# Reshaping a minibinder for an NTF2 fold protein

Our target is an NTF2 fold immunity protein domain-containing protein from Arthrobacter, possibly just one domain of it. The site combines strand residues with loops and the N-terminal stretch, mixing hydrophobic and charged side chains.

Here is the target: MKLIAIDVRSKSNDPAVRAFVEFVDAMHDWELKNYSVIAPLLEYRRPAADELEDARRELARIFERHLVRGRGDRRRLDSNGIGYPPTYDADRDVIQLEKSVPGEVTFRYLQMVRPKSKLRFIVRKMADAWRLDRGEIYDARRSKWHQFVI

And here is our starting minibinder, 79 residues long: MKVIKVESKEELEEHLKGAEILKKVGDVILAKKKESPDDPPYYIVVAGKVVFILNPLIADEEGAYFLFEELIEEEAEER

Structure prediction before any mutation:
Amino acid sequence: MKLIAIDVRSKSNDPAVRAFVEFVDAMHDWELKNYSVIAPLLEYRRPAADELEDARRELARIFERHLVRGRGDRRRLDSNGIGYPPTYDADRDVIQLEKSVPGEVTFRYLQMVRPKSKLRFIVRKMADAWRLDRGEIYDARRSKWHQFVI
Amino acid sequence: MKVIKVESKEELEEHLKGAEILKKVGDVILAKKKESPDDPPYYIVVAGKVVFILNPLIADEEGAYFLFEELIEEEAEER
Repeated sequence: MKLIAIDVRSKSNDPAVRAFVEFVDAMHDWELKNYSVIAPLLEYRRPAADELEDARRELARIFERHLVRGRGDRRRLDSNGIGYPPTYDADRDVIQLEKSVPGEVTFRYLQMVRPKSKLRFIVRKMADAWRLDRGEIYDARRSKWHQFVI
Repeated sequence: MKVIKVESKEELEEHLKGAEILKKVGDVILAKKKESPDDPPYYIVVAGKVVFILNPLIADEEGAYFLFEELIEEEAEER
């Protein structure tokens, strides 16, 4: 299938693209904001438990708004944490349309900073909106896609 | 990053005007450009009629080569 590059800031983007970009931007803003709050606390050996719980609650709201109900892996905060540079950045990374069928769109996502991963995200049309169903990461050594913790 | 879909080879050539071509494989081009002597250089990756302009403040050389290699692989799969 031909991969079609997406201008993420185009006014002509269709609803599935707009929904996916909104998710990406929400995750970007969440990680950048919370990194800016939490990293200094850890550097100066200050307690951060309340700030981490606030970040966790904010993440849960992002998942509720943007993901298919029941999706979302709470392990994101446990396993991937909050880091810099952000995991997602629509102005940094390359997003391509990989597949579009009625009710389901797959986006290829090239993460342009370390670890420089090849990702893909499946977005589904739900009754109320287009929502993120799942993400996958490409393992080049095995030529296989595996679950990606969003 | 800016993604520009050009309509002609002439428009494509204008984006590459003054650029240093670092590598080319088929229709995929990796280039480096300065708009003026005072500006930091930035990377451009071309795949057919699509031009990727990488933001010099956040893009690194490794990222530019990563994109270049992925686009080569994508074109090979389409042929």

Nothing here is measured: the structures are computed, and every effect on binding is a prediction drawn from them. Each variant is compared with the parent, the best design so far, and substitutions are always in the binder.

## 1. D60I and E73P

We begin with loop residue D60, which forms a salt bridge with target K116, and E73 in the second helix, which forms one with target K118. Replacing both is predicted to be very harmful, and no reliable complex emerges. Lost charge pairing could contribute, as could proline disrupting the helix, but we cannot separate them.

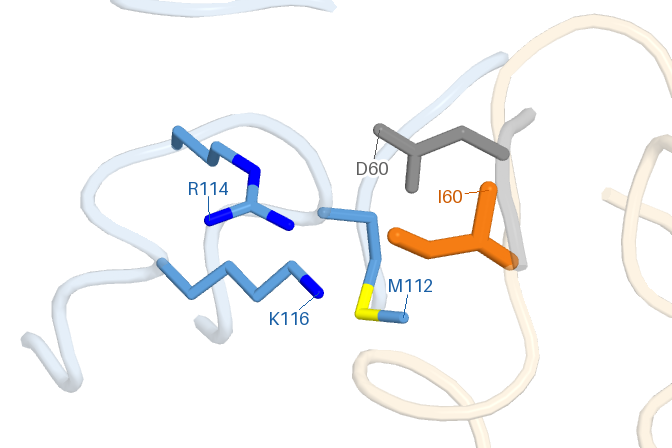
D60I, with the old side chain in gray, the new one in orange, and target M112, R114 and K116 in blue. The close-ups each come from a single predicted structure, whose polar contacts are dashed; some don't hold up in repeat predictions, and the text doesn't count them.

## 2. F66L and E78Q

In the same helix, F66 lies against target L110, M112 and K116, while E78 meets target K2. The prediction for this pair is strongly harmful. The binder's placement becomes uncertain, and this variant alone cannot tell us which substitution is responsible.

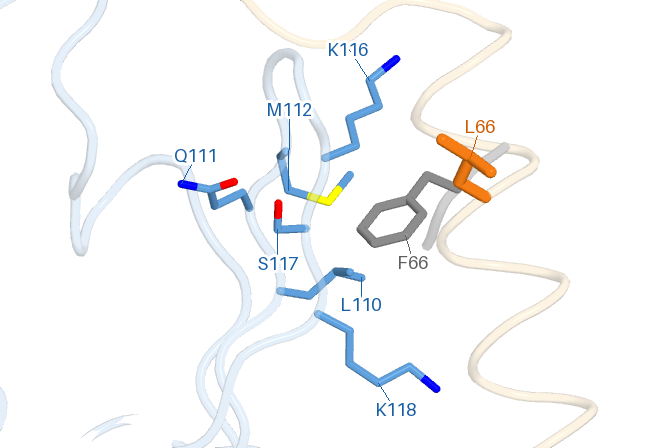
F66L beside target L110, M112 and K116.

## 3. I58L

Loop residue I58 rests against target R92, and leucine simply moves its branch point. This is predicted to be very harmful. With no dependable bound arrangement, we have no contacts to explain so large an effect.

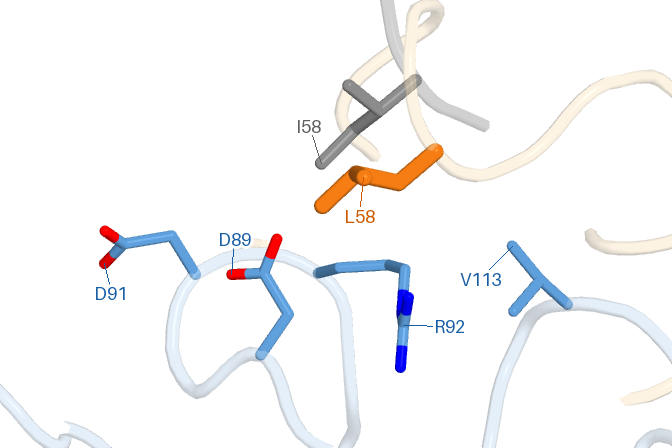
I58L, laid onto the parent's pose, near target D89, D91 and R92.

## 4. M1F

The binder's M1 makes a backbone-to-backbone hydrogen bond with target D91 and touches target V94 and M112. Phenylalanine here is predicted to be harmful. The binder cannot be placed reliably; perhaps a rigid ring fits less easily than flexible methionine.

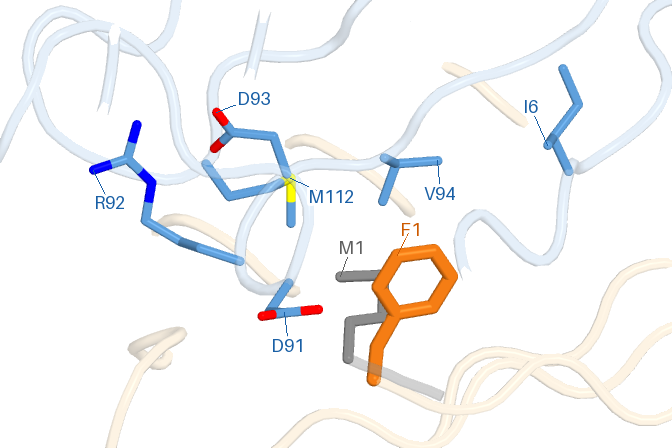
M1F among target D91, V94 and M112.

## 5. E74H

Back on the second helix, E74 leans on target L3 and hydrogen-bonds to target Q96. Histidine comes out as harmful in the prediction. It touches the target's M1, K2 and L3 and bonds to the L3 backbone instead of Q96. Binder E78 also reaches target M1, while binder L67 leaves target M112. The new N-terminal contacts apparently do not repay those losses.

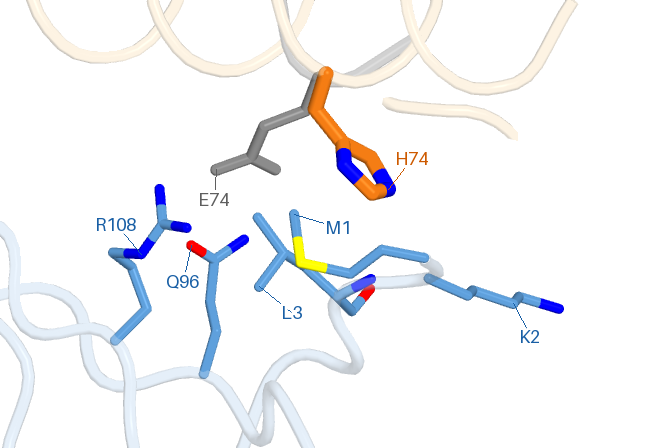
E74H with target M1, K2, L3 and Q96.

## 6. K5R

In the first strand, K5 hydrogen-bonds to the backbone of target A5. Arginine, though also positive, is predicted to be harmful. It loses that bond and only grazes target I4. Binder M1 separates from target M112, and binder D60 from target K116. The broader charged group may not suit the local geometry.

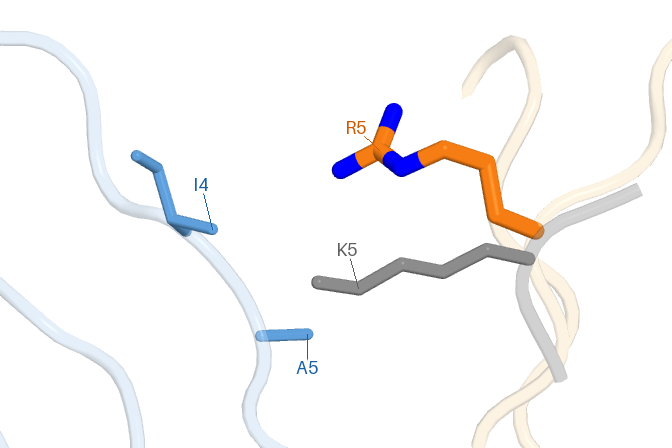
K5R next to target I4 and A5.

## 7. F52L and E74W

F52, in the fifth strand, covers target A5 and V94, and E74 contacts target L3 and Q96. Together, these substitutions are predicted to do great harm, leaving no trustworthy complex. Shrinking a hydrophobic side chain or crowding a polar contact could each explain it.

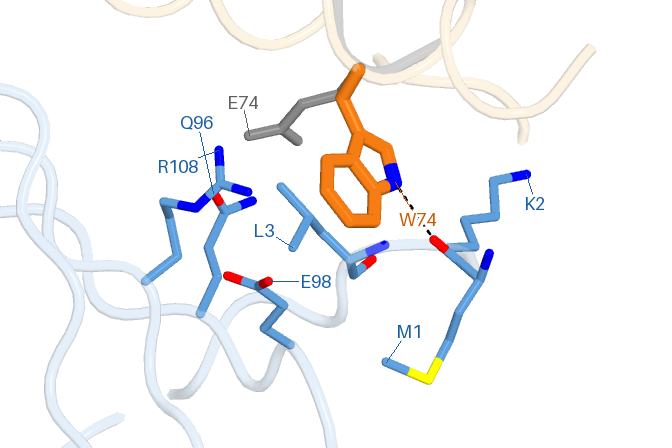
E74W near target L3, Q96 and R108.

## 8. F66L

Now F66, which sits on target L110, M112 and K116, changes alone. Leucine is predicted to be very harmful, and the binder again has no well-defined placement. So F66L does damage without E78Q, suggesting that this patch needs a broad aromatic surface.

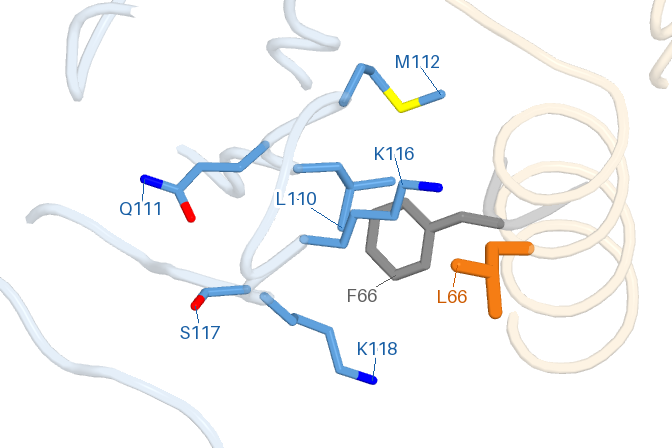
F66L facing target L110, M112, K116 and S117.

## 9. E74Q

We return to E74, beside target L3 and Q96, and turn its acid into an amide. This is predicted to be helpful, and the variant becomes the parent. Q74 keeps both interactions, although binder M1 loses target M112 and binder D60 loses its salt bridge to target K116. A neutral amide may be easier to bury while still hydrogen-bonding.

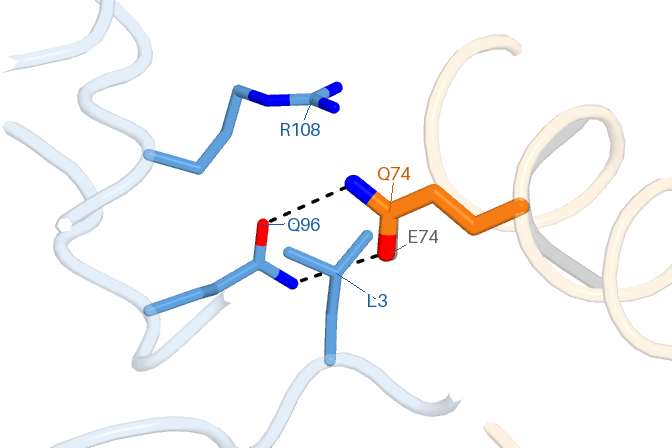
E74Q with target L3, Q96 and R108.

## 10. I58L

With Q74 in place, I58, the neighbor of target R92, again becomes leucine. This time the prediction is helpful, and we carry it forward. L58 reaches target D91 as well as R92, which may seat the loop more snugly. The contacts do not explain the reversal from variant 3, but notice that a substitution's predicted effect can depend on its parent.

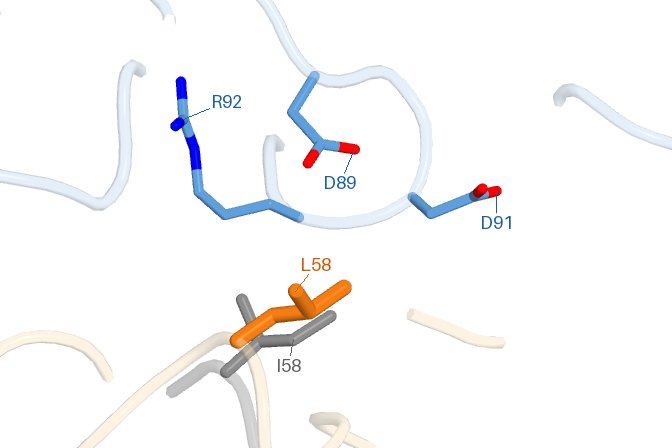
I58L beside target D89, D91 and R92.

## 11. E70L

E70, on the second helix, lies against target L110 and K118 and forms a salt bridge with that lysine. Leucine is predicted to be severely harmful. It retains only L110, and binder E62 loses its packing against target K116. Hydrophobic contact seemingly cannot replace the charge pair.

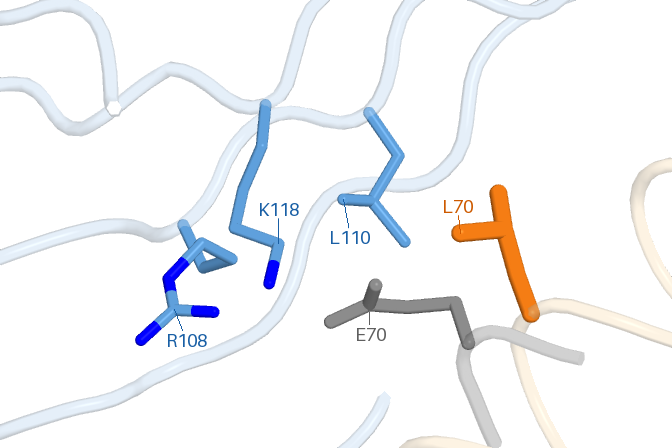
E70L among target R108, L110 and K118.

## 12. F52Y

Next we add a hydroxyl to F52, over target A5 and V94. The substitution is predicted to be harmless, with no real gain, so the parent stays. Y52 keeps both contacts, and binder K5 and V50 now nestle against target A5. The shared ring probably does the work.

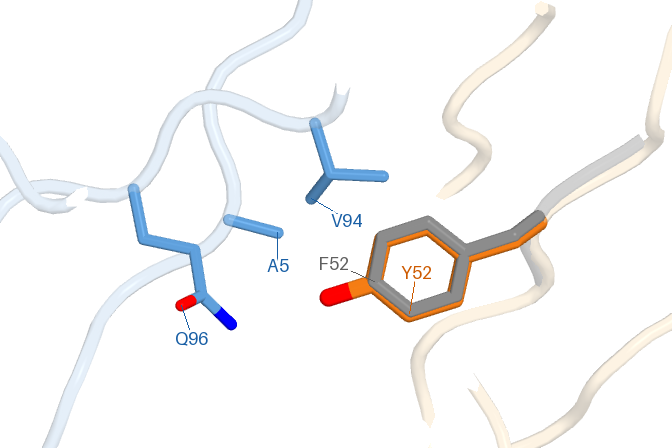
F52Y with target A5, V94 and Q96.

## 13. Q74L

Q74 touches target L3 and hydrogen-bonds to target Q96. For leucine, the predicted harm is large. Contact with L3 survives, but the hydrogen bond cannot. Histidine lost that bond too, so a polar link to Q96 appears important.

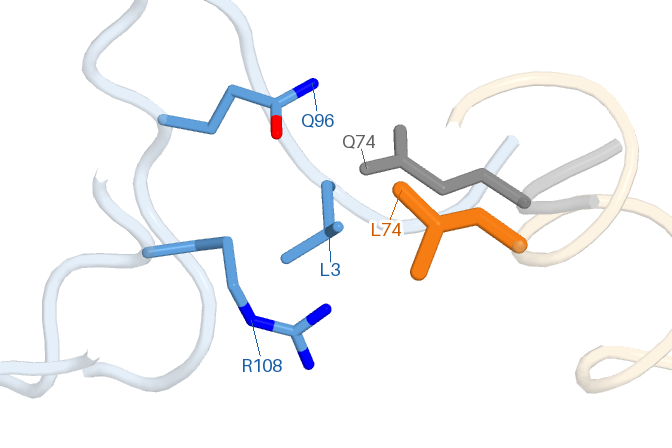
Q74L near target L3, Q96 and R108.

## 14. G63S

G63, early in the second helix, just brushes target M112 and K116. Serine is predicted to be harmless but no better, and we keep glycine. S63 adds a hydrogen bond to the backbone of target M112, perhaps only repaying the cost of shedding water.

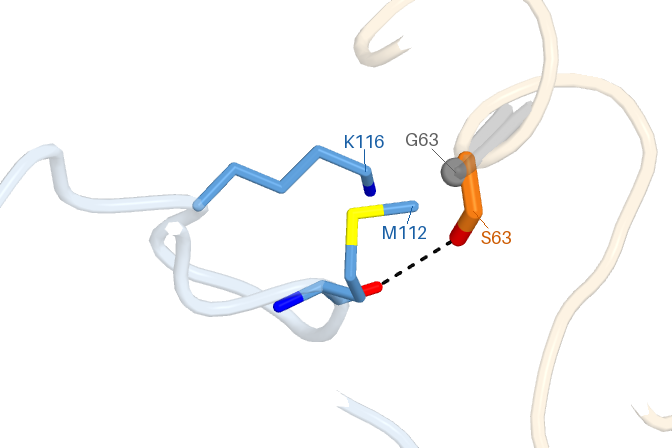
G63S beside target M112 and K116.

## 15. M1H and E70A

Binder M1 bonds to the backbone of target D91 and touches target V94, while E70 engages target L110 and K118. The combination is predicted to be harmful. H1 keeps the backbone bond but trades V94 for target R92, touching it and bonding to its backbone. A70 retains only L110. Binder V3 also loses target I6 and D7, and binder K5 its bond to target A5. Either the disturbed first strand or the missing salt bridge could be responsible.

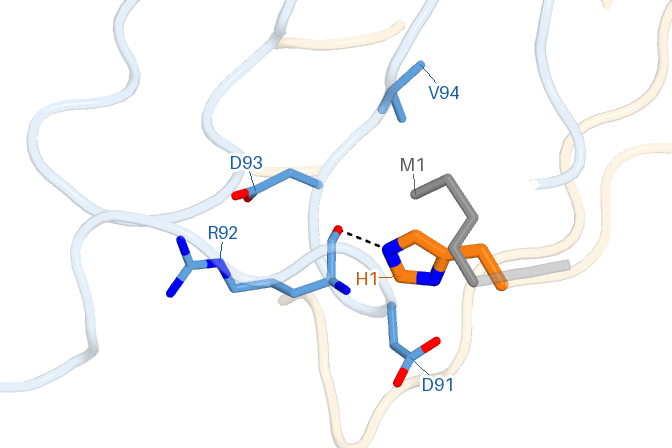
M1H with target D91, R92, D93 and V94.

## 16. A59T and F66W

Loop residue A59 has no consistent partner, while F66 covers target L110, M112 and K116. This pair is predicted to be helpful, and both enter the parent. T59 lightly touches target R92 and M112, W66 adds target S117 to the old contacts, and binder M1 gains target D93. A larger ring fits what F66L suggested, but neither substitution is tested alone, so neither gets the credit.

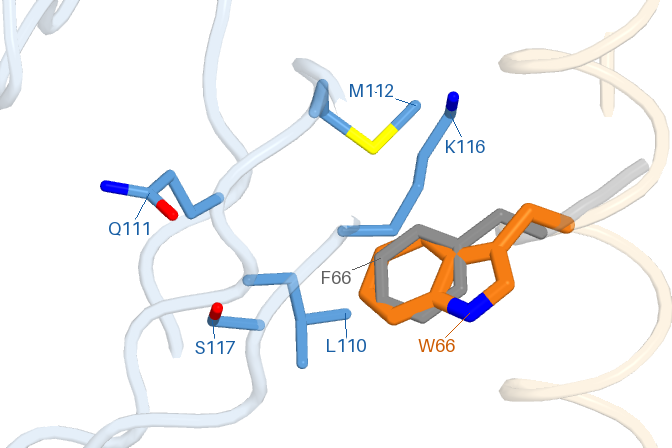
F66W against target L110, M112, K116 and S117.

## 17. E77A

Late in the second helix, E77 makes no lasting contact with the target. Alanine is predicted to be harmless, leaving the parent unchanged. It finds no partner either, which probably explains the indifference.

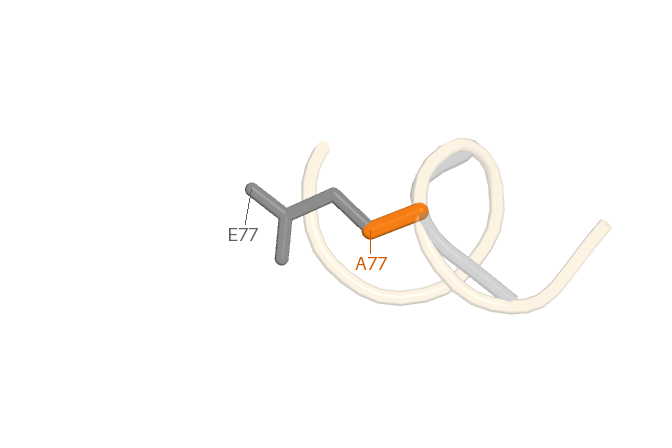
E77A, with no target residue close enough to draw.

## 18. K23G

K23, in the second strand, lies away from the interface. The prediction for glycine is neutral, and we retain lysine. G23 also stays clear of the target, so there is presumably little to gain or lose.

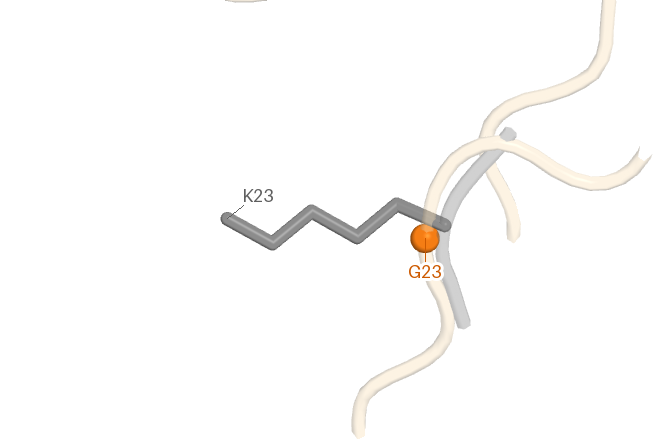
K23G, with no target residue within drawing range.

## What this target wants

Our best design carries I58L, A59T, F66W and E74Q. Its interface is modelled confidently and is predicted to be far better than the starting one.

Here is its sequence: MKVIKVESKEELEEHLKGAEILKKVGDVILAKKKESPDDPPYYIVVAGKVVFILNPLLTDEEGAYWLFEELIEQEAEER

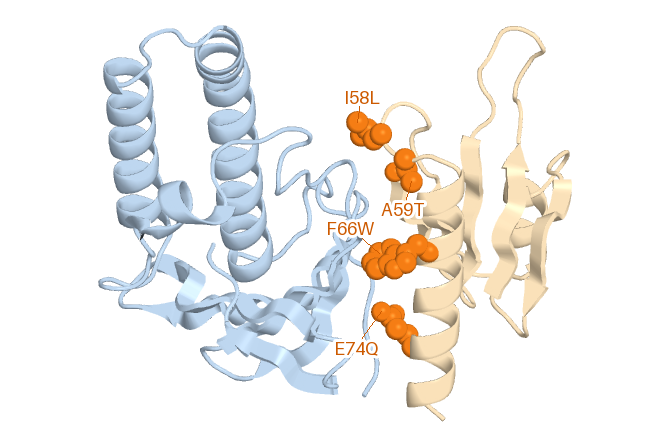
The final complex, with the target pale blue, the binder pale orange, and side chains that differ from the start as orange spheres.

Along the binder's second helix, the predictions favor a large aromatic at 66, over target L110, M112 and K116; an acid at 70, paired with target K118; and glutamine at 74, touching target L3 and bonding to Q96. The final model also has binder E62 pairing with target R114 and K116, and binder L67 against target V94 and M112, though neither is varied.

Elsewhere in the binder, they favor methionine at 1 beside target D91 and V94, lysine at 5 for the backbone of target A5, and phenylalanine or tyrosine at 52. Leucine at 58 suits target D91 and R92, but only in the parent carrying Q74.

They argue against shrinking the ring at 66, trading the polar interactions at 70 or 74 for hydrophobic contact alone, and, less certainly, putting proline in the helix. Extra contacts by themselves do not guarantee better predicted binding.